Editing a helical minibinder against the ribonuclease VapC

The starting design was a 67-residue minibinder that sat with two helices against a mostly helical face of the bacterial ribonuclease VapC.

Target sequence: MIHLDTSVLVDALTGPRRSARALRRAIEQGERILLSTLVVYEWLRGPRSDEELAAQEALFPRESAVAFGREEAALAATLYRAVRRPRGREIDLAVAACAITHGAQFWTLNSEDFRDVPELALFAPGGA

Starting binder: SITERYQRWAGSLIKVIGIYKRLLSDAGRGATAARAEYRDMILLLQAQLPAKKPQYLRELEEQRRAQ

Computed backbone of the complex, before any changes:
């Protein structure tokens, strides 16, 4: 299982779509792709075209998004207290908590920002 | 039902694939970057189509085990 960060979702589905080929490869290899409701929120609040919204809903319907619930909230608070500089990282840590509770690898374009997050397994896509 | 959800899910993918195929067809010959982007999107959407049925059946089996 691979949980997408917002950075990968945006990069895959909007021009120039640099992550699109790696995402296709993961799907072809049978990987289940997860979005949390927090990633869906960040996607929907941004400037998206009708075509981009339709593509996101067809690929990853919001009805299938994993919730940020009680378990994720407790873990996100634990992560916040564990990292050295948590301020400004609240949403990032909440999304990471969703990946951890689902046993998913976390795919982000900002992997350096997540190296200090305990229990988080980072996904490293192959080259194009 | 599960069959109806799968059919709607597959149908929405096919519809969006059609949208991007039309965008590709309508793009001018000089629009090389835009056409490449539309092709990549079509291929991504098409990859999900054969994956949807097995993923859907796995989710159903997980639900039954949780009951």

On the binder's first helix, Leu13, Val16 and Tyr20 covered the target's Ala54, Ala55 and Ala58, and Tyr20 hydrogen-bonded to the backbone of target Glu51. On the second, Met41, Leu44, Leu45 and Gln48 met a hydrophobic patch formed by the target's Leu13, Leu23, Ile27 and Leu59, while Glu37 and Asp40 made salt bridges to target Arg17 and Arg21. All structures and binding outcomes here were computed, not measured. Each candidate was built on, and compared with, the best design so far, called the parent sequence.

The first candidate carried L44D, at a leucine that lay against target Leu23, Arg24 and Leu59. Predicted affinity fell far below that of the parent sequence, and no reliable binding pose emerged. Burying a carboxylate among leucines probably cost more than the nearby arginine could repay.

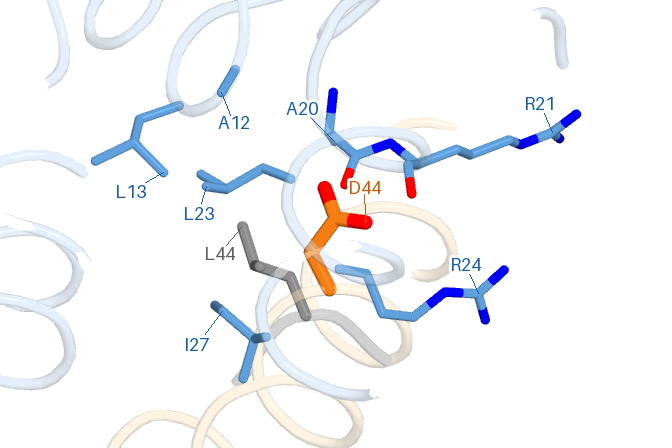
L44D overlaid on the parent pose near target Leu23, Arg24 and Ile27, with the old side chain gray, the new one orange and target residues blue. Each close-up shows one of several predicted models, with close polar atoms joined by dashes; the text follows the consensus of the predictions, so the two can differ.

The next candidate paired L44E, at the same site, with E37I, at the glutamate that touched target Pro16 and paired with Arg17. The computed binding call was much weaker, again without a dependable pose. A charge in the hydrophobic patch and a lost salt bridge were both plausible causes, and their effects could not be separated.

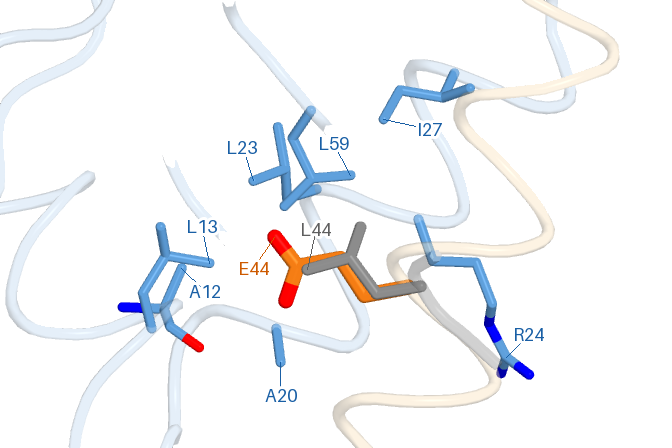
L44E overlaid on the parent pose among target Leu23, Arg24, Ile27 and Leu59.

L45H changed the neighbouring binder leucine, which rested on target Leu59. With it introduced, the predicted verdict was severe impairment. The binder could not be placed with confidence, but polar histidine was presumably a poor substitute in a contact between two leucines.

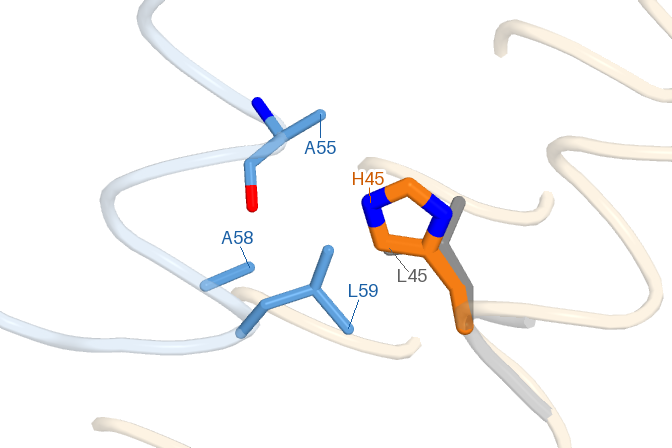
L45H overlaid on the parent pose beside target Ala55, Ala58 and Leu59.

W9H replaced a first-helix tryptophan that only grazed target Ala58 and Pro61. Predicted affinity increased, and the edit was carried forward. His9 lay against target Pro61 and Glu63 and hydrogen-bonded to the latter. Binder Arg5 also reached Glu63, Arg8 formed a salt bridge with it, and Ser12 met target Ala58. The smaller, polar ring seemed to suit this acidic spot and let the helix settle closer.

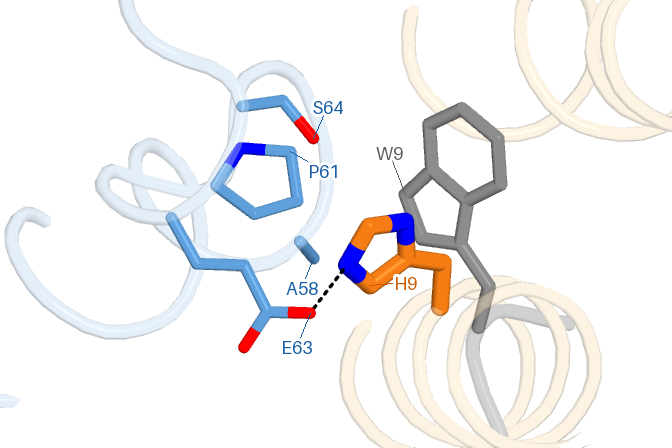
W9H with target Ala58, Pro61, Glu63 and Ser64.

R8D reversed the charge of the binder arginine now paired with target Glu63. Modelled binding weakened relative to the parent sequence. Asp8 held no lasting contact with the target, as might be expected of a short acid facing another acid.

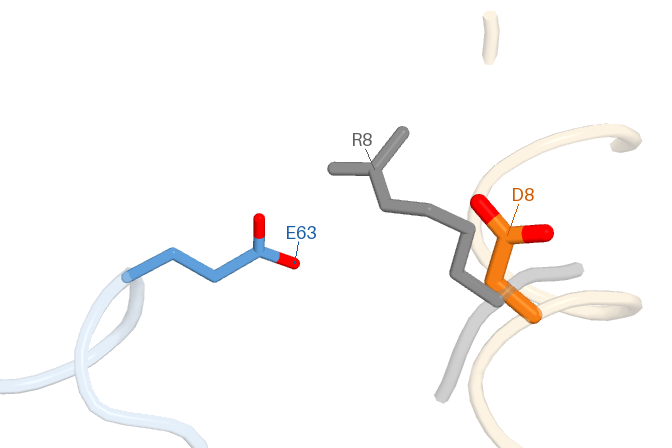
R8D and target Glu63.

L13F enlarged the first-helix leucine that sat on target Ala58 and Leu59. The predicted result was a large impairment. Phe13 touched the same residues, but binder His9 lost its hydrogen bond, and Ser12 and Val16 came away from target Ala58. The bulky ring may have propped the helix off the surface.

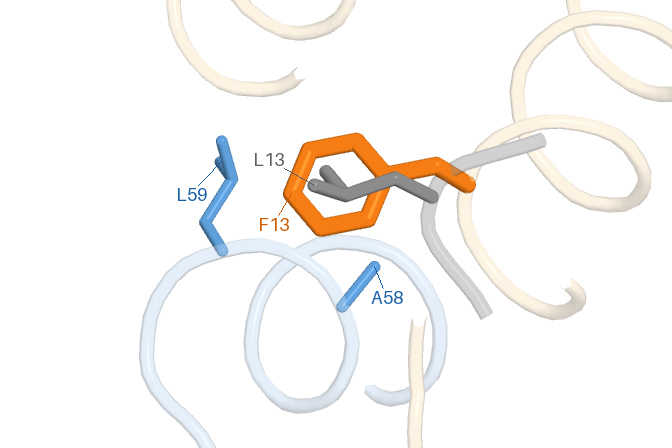
L13F against target Ala58 and Leu59.

E37D and Q48E came together. Binder Glu37 had touched target Pro16 and paired with Arg17, while Gln48 had lain on target Leu59 and hydrogen-bonded to its backbone. Predicted affinity decreased sharply. Both new residues stayed in contact but lost those polar interactions. Binder Ala47 gained target Glu28, while Arg5, Arg8 and His9 lost their respective contact, salt bridge and hydrogen bond with target Glu63. Aspartate may have been too short, and glutamate lacks glutamine's amide donor, so either edit could have contributed.

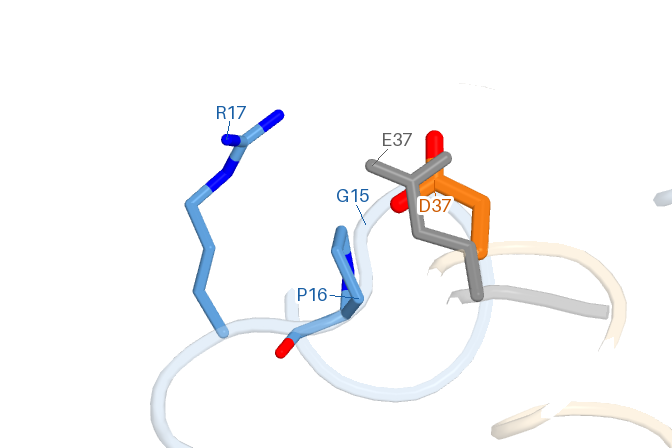
E37D by the target loop residues Gly15, Pro16 and Arg17.

V16I added one carbon to the binder valine that covered target Ala54, Ala55 and Ala58. The computed call was much weaker binding. Ile16 kept Ala54 and Ala55 but lost Ala58, and binder Leu13 left target Leu59. Alanines let helices approach closely, which probably left little room for extra bulk.

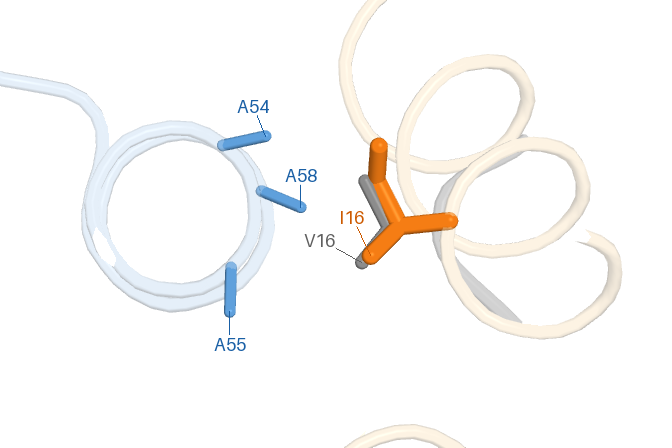
V16I over target Ala54, Ala55 and Ala58.

Another candidate combined L13E and L43I, at binder leucines that touched target Ala58 and Leu59 in the first case and Arg24 in the second. With both introduced, binding was predicted to suffer badly. No trustworthy pose was found. A charge on a nonpolar surface was the likelier cause, though the isoleucine was never tested alone.

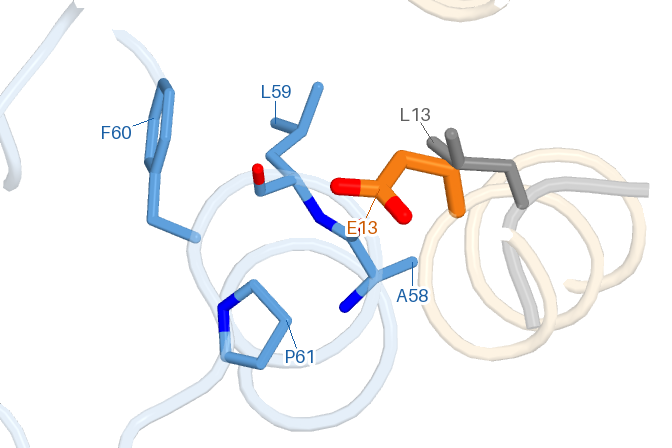
L13E overlaid on the parent pose near target Ala58, Leu59, Phe60 and Pro61.

L44I swapped the binder leucine on target Leu23, Arg24 and Leu59 for its isomer. Predicted affinity dropped steeply, and the pose became uncertain. Together with the aspartate and glutamate results, this suggested that the site needed leucine's shape as well as its hydrophobicity, since isoleucine branches closer to the backbone.

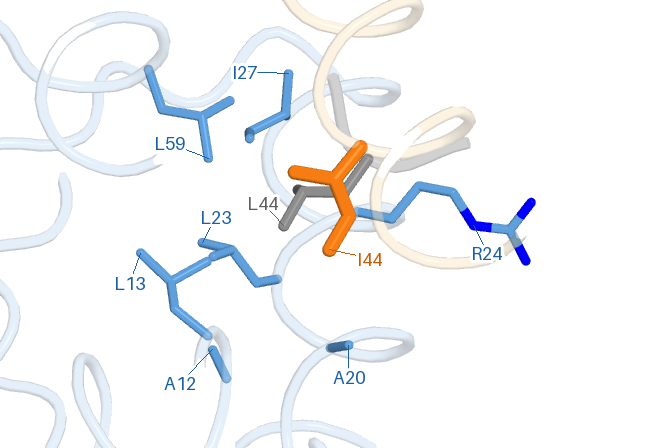
L44I among target Leu23, Arg24, Ile27 and Leu59.

D40E and K52R were made together on the second helix, where Asp40 had paired with target Arg21 and Lys52 had only brushed target Leu59 and Pro61. The computed binding call improved, and both edits joined W9H in the parent sequence. Glu40 lay along target Ala20 and Arg21 and formed a salt bridge with Arg24. Arg52 hydrogen-bonded to the backbone of target Ala58 and Leu59 and leaned on Pro61. Binder Leu23, Glu37 and Ala47 also picked up target Glu51, Gly15 and Arg24, respectively. The longer acid's reach and arginine's ability to engage carbonyls at a helix end could each have helped, but neither was isolated.

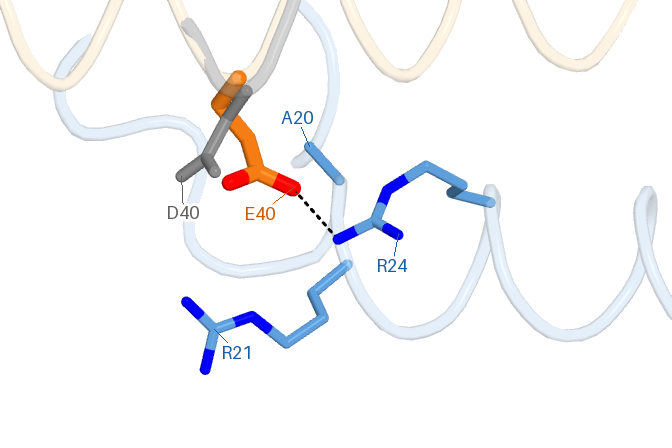
D40E with target Ala20, Arg21 and Arg24.

S12M lengthened the small first-helix serine that touched target Ala58. The predicted verdict was a large impairment. Met12 still met Ala58, but binder Arg5 left target Glu63, His9 lost its hydrogen bond, and binder Leu13 left target Leu59. Added bulk again appeared to disturb a close fit.

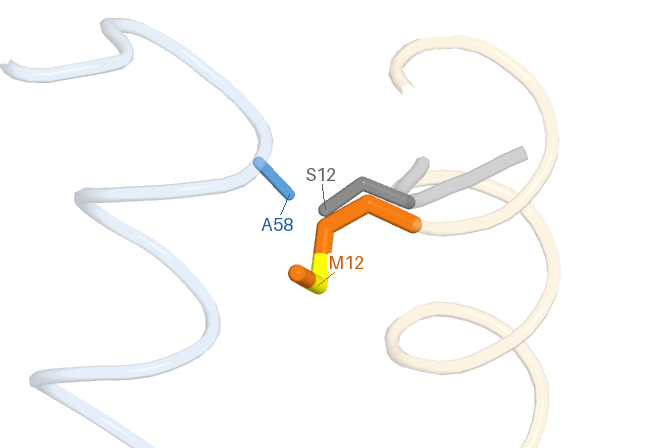
S12M beside target Ala58.

S12V, at the same serine, was then combined with E40D, which shortened the glutamate spanning target Ala20, Arg21 and Arg24. Predicted affinity was far lower than for the parent sequence. Val12 stayed on target Ala58, while Asp40 had no stable partner. Binder Leu13 lost target Leu59, and binder Tyr20 and Leu23 no longer nestled against target Glu51. Earlier parents had accommodated Asp40, so crowding by valine was a reasonable suspect, though the shorter acid may have shared the blame.

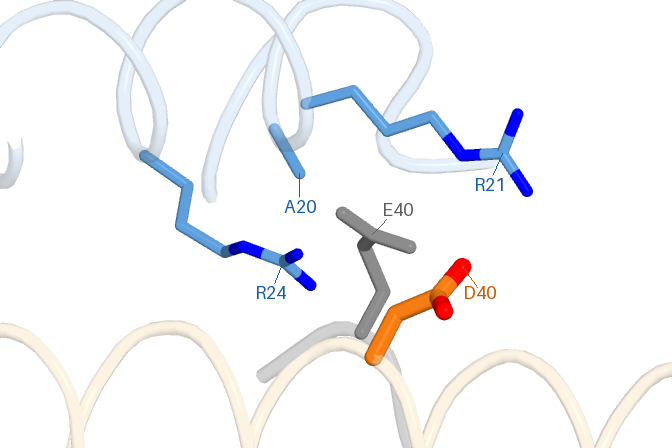
E40D with target Ala20, Arg21 and Arg24.

A47S added a hydroxyl to the binder alanine lying against target Arg24. Modelled binding weakened greatly. Ser47 kept the same contact, so the contacts did not explain the result. Serine's lower helix propensity was one possibility.

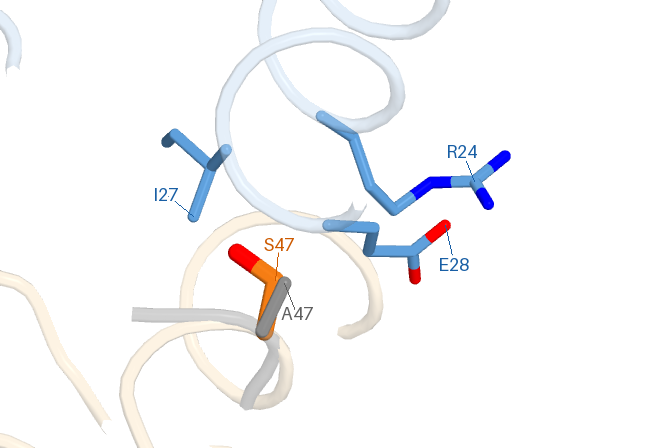
A47S near target Arg24, Ile27 and Glu28.

E40I put a nonpolar side chain in place of the binder glutamate that touched target Ala20 and Arg21 and paired with Arg24. Once it was introduced, the prediction was severe impairment, with no reliable pose. The likely reason was that the target arginines had lost their acidic partner.

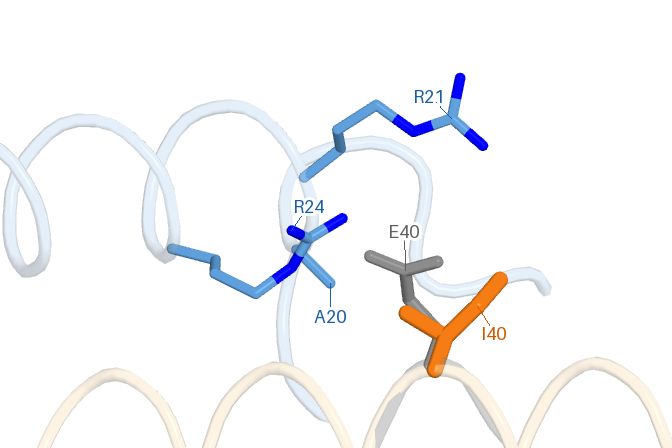
E40I overlaid on the parent pose by target Ala20, Arg21 and Arg24.

P54R replaced a second-helix proline that had no consistent contact with the target. Predicted affinity increased, and the edit was kept. Arg54 only skimmed target Ile27, Glu28 and Gly30, and binder Arg52 lost its hydrogen bond to target Ala58, so direct contacts hardly accounted for the gain. Removing proline may have steadied the helix, or a positive charge near target Glu28 may have helped.

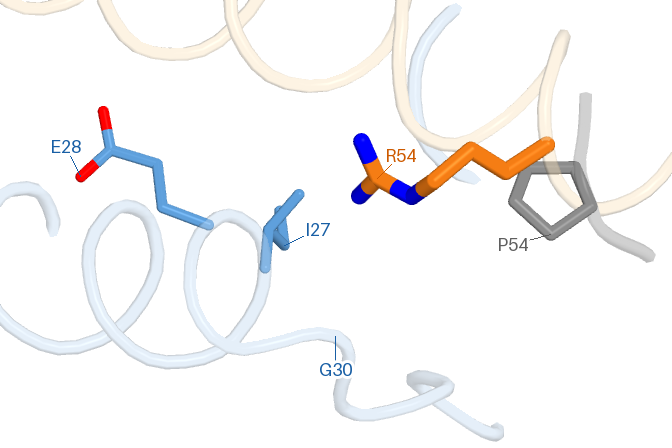
P54R near target Ile27, Glu28 and Gly30.

The best design overall carried W9H, D40E, K52R and P54R. It was predicted to bind far better than the starting design, and its interface was modelled with confidence.

Final binder: SITERYQRHAGSLIKVIGIYKRLLSDAGRGATAARAEYREMILLLQAQLPARKRQYLRELEEQRRAQ

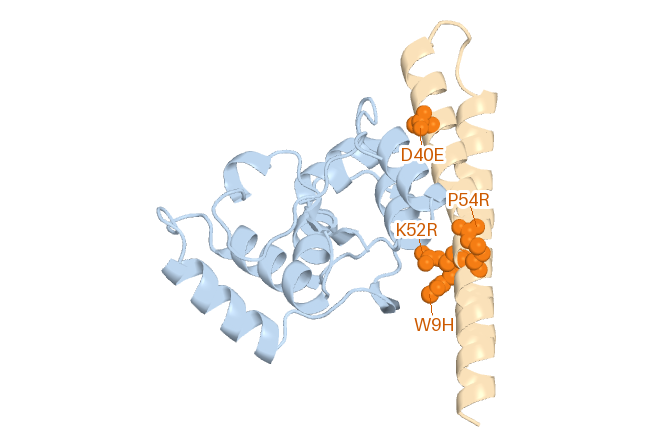
The final complex, with the target pale blue, the binder pale orange and the side chains that differ from the start as orange spheres.

For this target, the predictions favored a closely fitted hydrophobic centre. That meant leucines at binder positions 44 and 45 against target Leu59, with Met41 and Ala47 nearby. Over the target's alanines they favored binder Leu13, Val16 and a small Ser12, with the untested Tyr20 holding the backbone of target Glu51.

Around that centre, they favored matched polar groups: binder Arg8 and His9 toward target Glu63, glutamates at binder positions 37 and 40 toward target Arg17, Arg21 and Arg24, and the donors Gln48 and Arg52 toward the backbone of target Leu59. The evidence for positions 37, 48 and 52 came only from paired edits. Arginine was preferred to proline at binder position 54. The changes to avoid in the binder were charged or polar groups in the centre, extra bulk at 12, 13 or 16, isoleucine at 44, serine at 47, and loss of the complementary charge at 8 or 40.